# Antibody replacements against a Haloarcula DUF7344 protein

The target is a DUF7344 domain-containing protein from Haloarcula sp. K1, possibly a single domain of the full protein.

Target sequence: MPEFHADEWSQTIIDYLTDADDRTASLDALIEHIIDQETNAVAPDRETVTYEVVHACLPTLAESGVVTFDERTETITYRPPPAR

The binder is an antibody Fv, numbered sequentially along each chain.

Starting design: VH: EVQLVESGGGLVQPGGSLRLSCAASGFTFDDYFMSWVRQAPGKGLEWVSLILTGGTTVYADSVKGRFIISRDNSKNTLYLQMNSLRAEDTAVYYCARYDLRSATFVWGQGTTVTVSS VL: DIQLTQSPSFLSASVGDRVTITCRASQGIGKGLAWYQQKPGKAPKLLIYGASTLESGVPSRFSGSGSGTEFKLTISSLQPEDFATYYCQQTGGRYPVTFGQGTRLEIK

This is the structural model for those sequences.
């Protein structure tokens, strides 16, 4: 089975957020970053990336506690694992 | 209690236009992405469009270029402007709140659009 | 697009029966699957999300299982109000969102 982009884009999101100020970024910035990272000749359009991020990536990351997402402001914050 | 009440459906000729509205209550409208999903008579469910809280929109290929989703957060209202209507657009149109955490929908009551000569 | 195929498309059963409906995805979607119930003339109602998590207010006779490409909805003891059409929805896949074709459950 081919890999889902959602797994790859979820890691891309985490990497972007860990480098961002306050580990926070806007949804638009994340989508732009994903589009810019795609190097093949058949890059996904912005609508497809937007939908898959909000439908697959963010639900999974938020459910696991890795990120928090504020729908009102459309901002995503990385939640590092608790110190042990 | 979440309530989504659609209006604006009716009978229209092919090539015509209709504007659907959805009045939302029982939740903080500004905190949710919203969607339209339709169901042709005797058929299954087909997603139509999604609008984010900030206004970014996504459409199914079957309606792209003809339908315009919009929202007015100050009025707690979702809209669907349907242009260049075709017979295959005949369906019950459901306003739906998108619950990002579960990636599922909470559905309104539906409004019926019939495109027929 | 991720194709969701439900089986059976139609099922006739009696009150008290145990019923199982299967949803198969054309690609692996992890646990990203939801189940909806739709009664004639009504909007769909969410039953289960995340393959197995029961939505609040849904009777415990409903349960869900599966991951990857094969998912099941089970009704342990069918009640008169359970006669409806059931749809699966993929939530872990790619654009666009897709639904199964539906399984119509009728009284025998």
């Amino acid at each position: 089975m081919p890999e889902f982009h959602a797994d790859e884009w979820s890691q891309t999101i985490i990497d972007y957020l860990t480098d961002a100020d306050d580990r926070t970024a806007s949804l638009d910035a994340l989508i732009e970053h994903i589009i810019d990272q795609e190097t093949n000749a058949v890059a996904p359009d912005r609508e497809t990336v937007t939908y898959e991020v909000v439908h697959a990536c963010l639900p999974t990351l938020a459910e696991s506690g890795v990120v928090t997402f504020d729908e009102r402001t459309e901002t995503i914050t990385y939640r590092p694992p608790p110190a042990r | 209690e979440v309530q989504l009440v659609e209006s604006g459906g009716g009978l229209v000729q092919p090539g015509g236009s209709l504007r659907l509205s959805c009045a939302a209550s029982g939740f903080t409208f500004d905190d949710y992405f919203m969607s339209w999903v339709r169901q042709a008579p005797g058929k299954g469910l087909e997603w139509v469009s999604l609008i984010l809280t900030g206004g970014t929109t996504v459409y199914a290929d079957s309606v792209k270029g003809r339908f315009i989703i919009s929202r007015d957060n100050s009025k707690n209202t979702l809209y669907l402007q349907m242009n260049s209507l075709r017979a295959e657009d005949t369906a019950v149109y459901y306003c739906a709140r998108y619950d990002l955490r579960s990636a599922t929908f909470v559905w309104g009551q539906g409004t019926t659009v019939t495109v027929s000569s | 697009d991720i194709q969701l195929t439900q089986s059976p498309s139609f099922l006739s059963a009696s009150v008290g029966d145990r019923v199982t409906i299967t949803c198969r995805a054309s690609q692996g979607i992890g646990k990203g699957l939801a189940w909806y119930q739709q009664k004639p003339g009504k909007a769909p109602k969410l039953l289960i999300y995340g393959a197995s998590t029961l939505e609040s207010g849904v009777p415990s006779r409903f349960s869900g299982s599966g991951s990857g490409t094969e998912f099941k909805l089970t009704i342990s003891s069918l009640q008169p109000e359970d006669f409806a059409t059931y749809y699966c929805q993929q939530t872990g896949g790619r654009y666009p969102v897709t639904f199964g074709q539906g399984t119509r459950l009728e009284i025998k």

The site centres on a helical stretch of the target carrying E47, Y51, E52, V54 and H55. Beside it lie target F69, E71, R72 and E74, on strands and their connecting loop, and F4 near the N-terminus. Every structure and outcome here comes from a prediction model, and none from a binding measurement.

## 1. Heavy-chain D30E + light-chain R94K

Incorporating D30E + R94K is predicted to leave affinity about the same. Heavy-chain E30 keeps the aspartate's salt bridge to target R72. Light-chain K94 still touches target E52, but loses the arginine's salt bridge there and its contacts with target F4 and H5. Those interactions may matter little, or the replacements may offset each other. The starting design remains the running best.

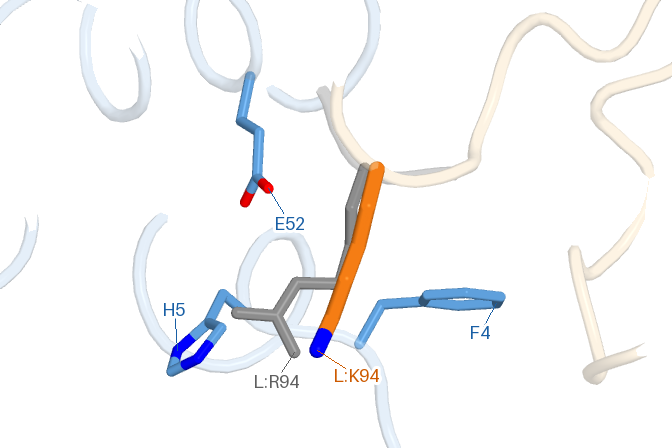
Light-chain R94K beside target F4, H5 and E52, with the old side chain gray, the new one orange and target residues blue. Only one of the repeated predictions is pictured each time, with dashes for its possible hydrogen bonds; the text goes by what most predictions agree on, which may be fewer bonds.

## 2. Heavy-chain T28V + F33M

Following T28V + F33M, the complex is predicted to be far less stable, and the model cannot place the antibody reliably. Heavy-chain T28 only grazes target R72, whereas heavy-chain F33 rests against target V54, F69 and E71. Trading that ring for a flexible chain is the likelier cause, though the pair is not separated. Neither is kept.

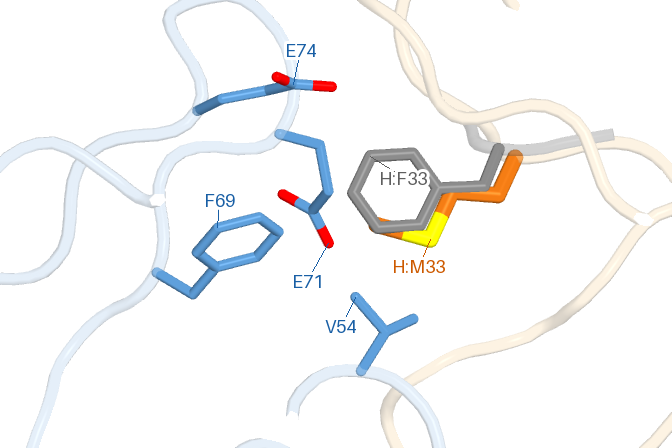
Heavy-chain F33M with target V54, F69, E71 and E74.

## 3. Heavy-chain D30N

Against the running best, the D30N variant wins on predicted affinity. The neutral amide gives up the salt bridge to target R72 and now hardly reaches it. Elsewhere, heavy-chain L50 meets target H55, while heavy-chain Y98 loses its hydrogen bond to that histidine. These contacts do not explain the gain, but the charge at this CDR-H1 position appears dispensable. D30N is carried forward.

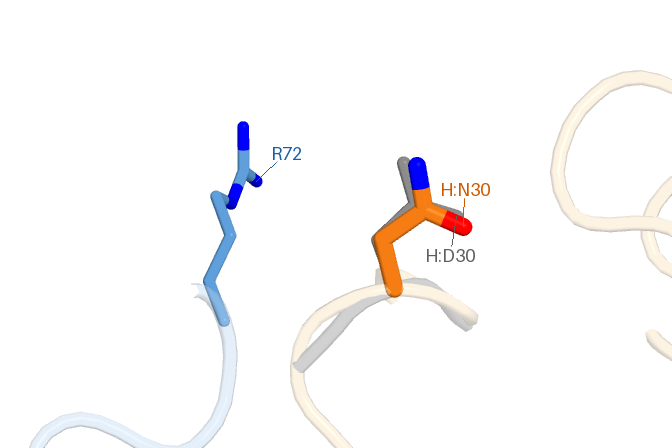
Heavy-chain D30N beside target R72.

## 4. Heavy-chain R101W

Here's my read on R101W: probably no real difference in predicted affinity. In CDR-H3, the arginine forms a salt bridge with target E71 and a hydrogen bond to the backbone of target F69. Tryptophan instead lies against target P59 and E63, while CDR-H2 gains hydrogen bonds to target E74. The gains and losses seem to balance, and arginine stays.

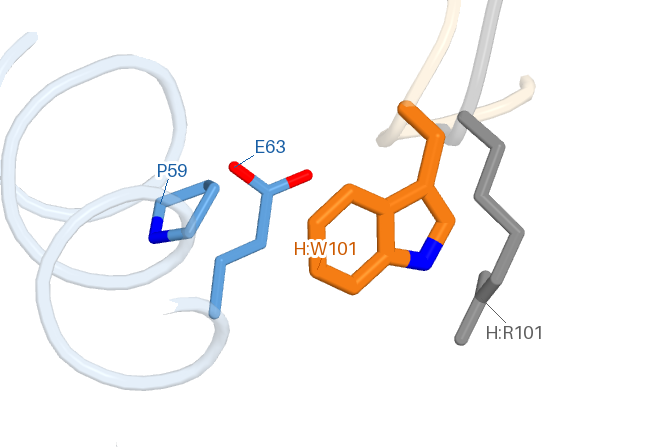
Heavy-chain R101W near target P59 and E63, with the old binder laid onto the new pose.

## 5. Heavy-chain L52Y

Incorporating L52Y is predicted to boost affinity. This CDR-H2 leucine touches target V54 and E74. Tyrosine reaches across target L27, T50, V54 and H55, and hydrogen-bonds to H55. Nearby, the backbones of heavy-chain G55 and T56 gain hydrogen bonds to target E74. A ring with a polar tip plausibly suits this patch, where nonpolar side chains adjoin a histidine. L52Y joins the running best.

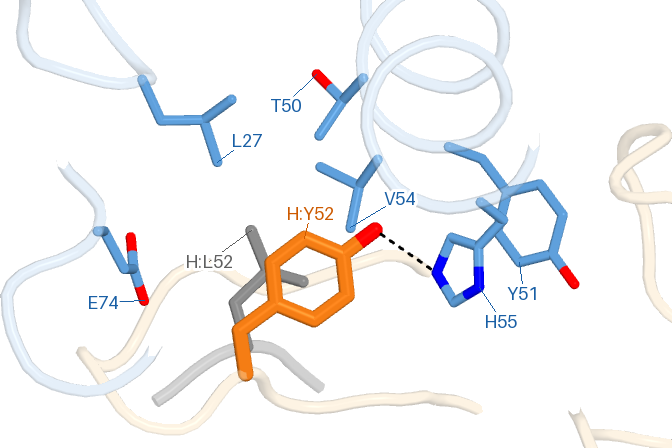
Heavy-chain L52Y among target L27, T50, Y51, V54, H55 and E74.

## 6. Heavy-chain V58L

Following V58L, the modelled complex is less stable. Leucine touches target E47 and Y51 just as valine does, but heavy-chain G55 and T56 lose their hydrogen bonds to target E74, despite new contacts there from heavy-chain Y52 and T53. The longer side chain may nudge CDR-H2 out of its preferred position. Valine stays.

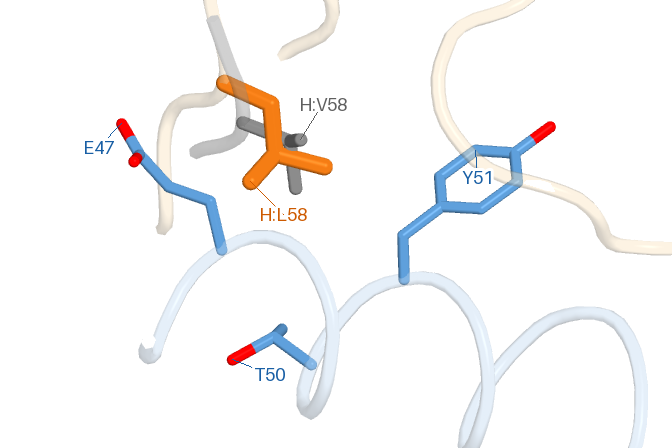
Heavy-chain V58L against target E47, T50 and Y51.

## 7. Heavy-chain Y52W + T56H

Against the running best, the Y52W + T56H variant loses heavily on predicted affinity, with no dependable binding arrangement. Tryptophan is bulkier and lacks the hydroxyl of the tyrosine that bonds to target H55. Histidine replaces a small threonine that holds target E74 through both backbone and side chain. Either could be responsible, and both are dropped.

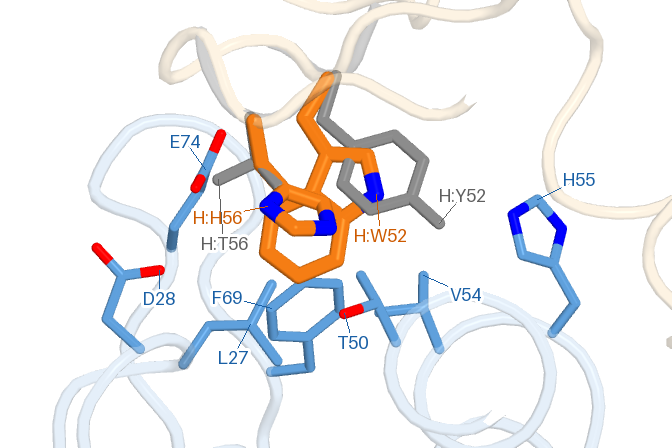
Heavy-chain Y52W + T56H laid onto the earlier design's pose, near target L27, T50, V54, H55 and E74.

## 8. Heavy-chain Y98R + light-chain Y95L

Here's my read on Y98R + Y95L: probably a large loss in predicted affinity, with the model unsure where the antibody sits. In the running best, heavy-chain Y98 leans on target H55 and again hydrogen-bonds to it. Light-chain Y95, in CDR-L3, spans target E47, T48, Y51 and E52. Both rings leave the central helix together, so the blame cannot be divided. The tyrosines stay.

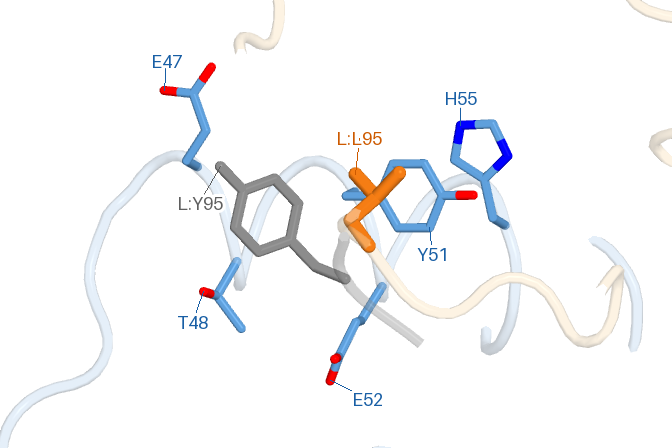
Light-chain Y95L laid onto the earlier design's pose, with target E47, T48, Y51, E52 and H55.

## 9. Light-chain R94Q + Y95Q

Incorporating R94Q + Y95Q is predicted to reduce affinity sharply. Light-chain Q94 preserves the contact with target F4, by now the arginine's only partner. Light-chain Q95 retains only target Y51, losing E47, T48 and E52, including the backbone hydrogen bond to E52. Heavy-chain G55 and T56 also release target E74. The contacts point toward the missing tyrosine, without isolating it. The pair is discarded.

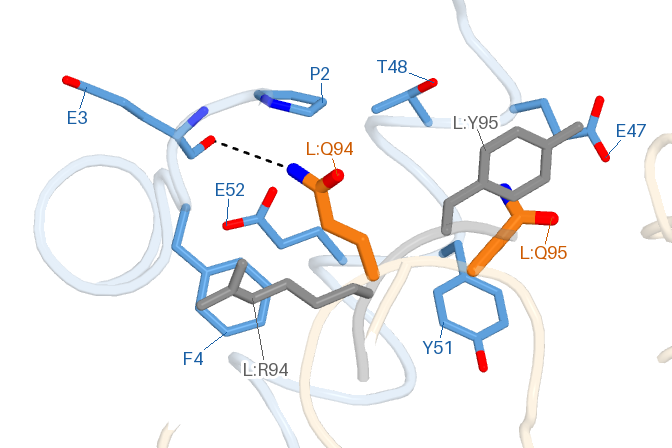
Light-chain R94Q + Y95Q with target F4, E47, T48, Y51 and E52.

## 10. Heavy-chain Y52L + G54L

Following Y52L + G54L, the complex is computed to be less stable. The pose shifts, and heavy-chain L52 touches only target E74, giving up the tyrosine's hold on target L27, T50, V54 and H55. Heavy-chain L54 keeps the glycine's backbone hydrogen bond to target E74 and adds side-chain contact. Undoing round 5 could account for the loss, leaving the effect of G54L unclear. Neither is adopted.

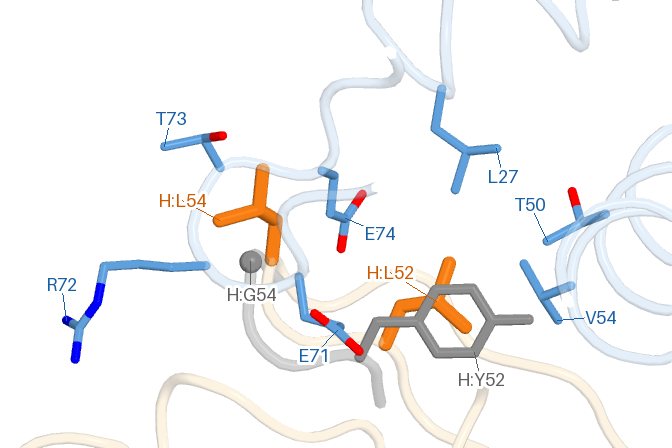
Heavy-chain Y52L + G54L near target L27, T50, V54 and E74.

## 11. Heavy-chain V58R

Against the running best, the V58R variant loses badly on predicted affinity, and its placement is uncertain. Arginine might seem a natural partner for target E47, but the valine it replaces also nestles against target Y51. Since leucine loses here too, the position probably favors a compact side chain. Valine is retained.

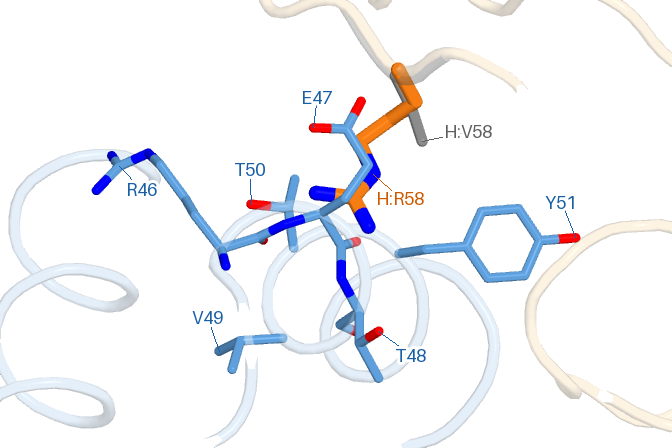
Heavy-chain V58R laid onto the earlier design's pose, beside target E47, T50 and Y51.

## 12. Heavy-chain F33L + light-chain R94T

Here's my read on F33L + R94T: probably a loss in predicted affinity. Heavy-chain F33 sits against target V54, H55 and E71, whereas leucine only brushes the last two. Heavy-chain Y52 also loses its packing against target H55. Light-chain T94 leaves target F4 and skims Y51 and E52. Both smaller side chains appear to loosen the fit, and neither is kept.

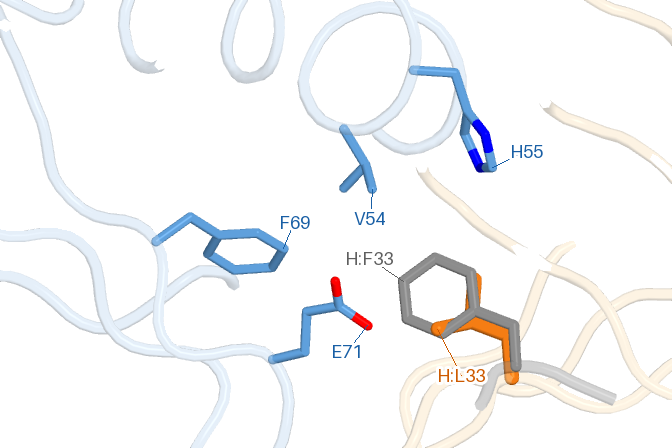
Heavy-chain F33L with target V54, H55, F69 and E71.

## 13. Heavy-chain F33L + light-chain Y95F

Incorporating F33L + Y95F is expected to reduce affinity greatly, and the model settles on no reliable complex. Light-chain F95 keeps the ring that lies along target E47, T48, Y51 and E52, but lacks the hydroxyl. The drop exceeds that of round 12, which shares F33L, hinting that the hydroxyl matters. Y95F is not tested alone, however, and the tyrosine's hydrogen bond to target E52 uses its backbone. The running best stands.

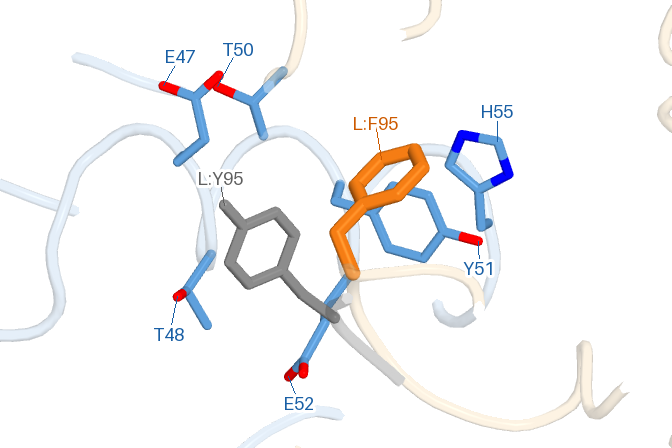
Light-chain Y95F laid onto the earlier design's pose, with target E47, T48, Y51, E52 and H55.

## 14. Heavy-chain F33D

Following F33D, the predicted complex is much less stable, with no trustworthy docking position. Aspartate removes the ring covering target V54 and H55 and brings a negative charge near target E71. Methionine and leucine also appear here only in losing variants, so the lost aromatic surface is a plausible common cause. Phenylalanine stays.

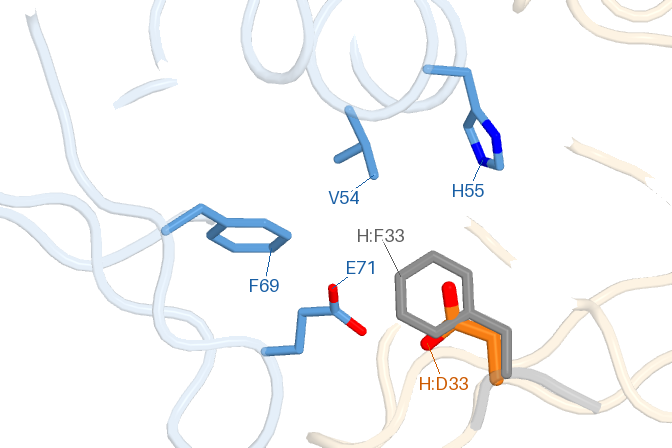
Heavy-chain F33D laid onto the earlier design's pose, near target V54, H55, F69 and E71.

## 15. Heavy-chain L50I + T53M

Against the running best, the L50I + T53M variant wins on predicted affinity. Heavy-chain position 50 remains marginal, with isoleucine just grazing target H55. At heavy-chain position 53, threonine's hydrogen bonds to the backbone of target E71 and R72 give way to methionine lying against both residues. Its flexible chain may suit their aliphatic portions, but L50I could also help by adjusting the antibody's own packing. Both are carried forward.

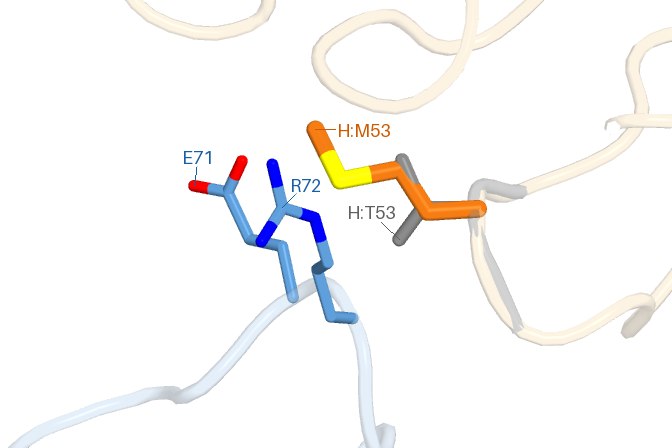
Heavy-chain T53M beside target E71 and R72.

## 16. Heavy-chain Y59F

Here's my read on Y59F: probably little change in predicted affinity. This CDR-H2 residue hydrogen-bonds to target E47 through its backbone, and phenylalanine does the same. The hydroxyl appears to add little, and tyrosine remains.

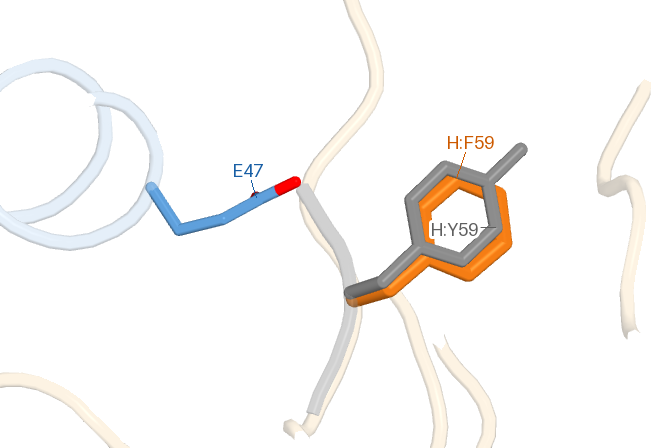
Heavy-chain Y59F next to target E47.

## 17. Light-chain Y95N

Incorporating Y95N is predicted to reduce affinity severely, leaving the antibody's position unresolved. Asparagine is probably too short to cover target E47, T48, Y51 and E52 as tyrosine does. This lone replacement agrees with the large losses in the variants carrying leucine, glutamine or phenylalanine here, suggesting that both ring and hydroxyl contribute. Tyrosine stays.

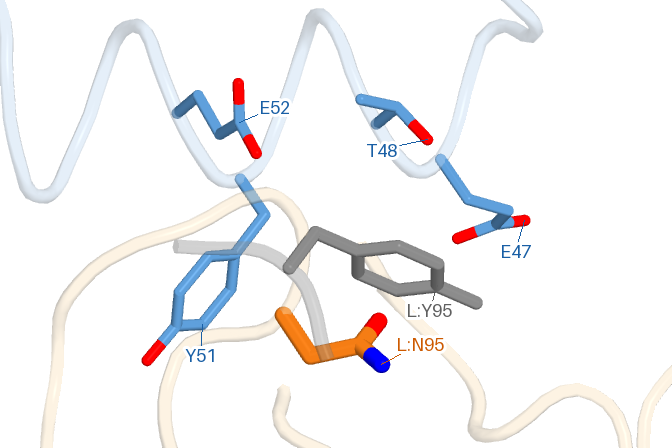
Light-chain Y95N laid onto the earlier design's pose, with target E47, T48, Y51 and E52.

## What the predictions favor

The overall best is the round 15 design, carrying heavy-chain D30N + L50I + L52Y + T53M and an unchanged light chain. Its interface is modelled with confidence, and its predicted affinity is far better than that of the start.

Final design: VH: EVQLVESGGGLVQPGGSLRLSCAASGFTFNDYFMSWVRQAPGKGLEWVSIIYMGGTTVYADSVKGRFIISRDNSKNTLYLQMNSLRAEDTAVYYCARYDLRSATFVWGQGTTVTVSS VL: DIQLTQSPSFLSASVGDRVTITCRASQGIGKGLAWYQQKPGKAPKLLIYGASTLESGVPSRFSGSGSGTEFKLTISSLQPEDFATYYCQQTGGRYPVTFGQGTRLEIK

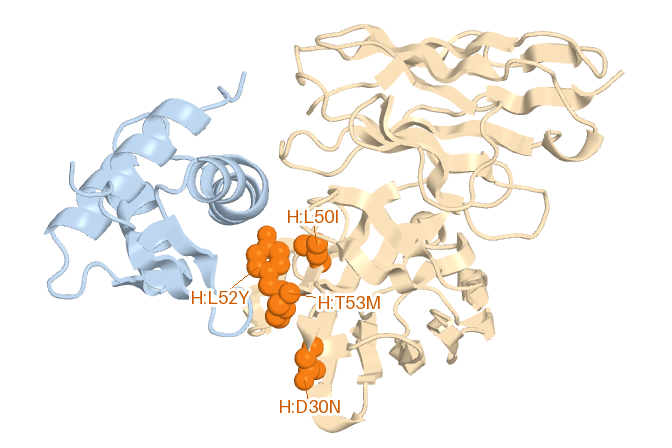
The final complex, with the target pale blue, the binder pale orange and side chains that differ from the start as orange spheres.

The predictions favor aromatic side chains along the target's central helix. Heavy-chain F33 and Y52 cover target V54 and H55, with Y52 also reaching L27, and light-chain Y95 spans target E47, T48, Y51 and E52. Heavy-chain Y98 joins Y52 in hydrogen-bonding to target H55, though it is never replaced alone.

Around that core, they favor compact valine at heavy-chain position 58 and retaining heavy-chain G54, G55 and T56, which hydrogen-bond to target E74. Heavy-chain M53 against target E71 and R72 is favored in combination with I50.

Peripheral charges appear more negotiable. Heavy-chain position 30 does better as neutral asparagine, heavy-chain position 101 accepts tryptophan, and light-chain position 94 tolerates lysine in the pairing tried. Heavy-chain D61 lies near the like-charged target D45, a possible repulsion that remains untested.

The predictions argue against removing the ring at heavy-chain position 33, exchanging the tyrosines at heavy-chain position 52 or light-chain position 95, and enlarging heavy-chain position 58, even to offer the target a complementary charge.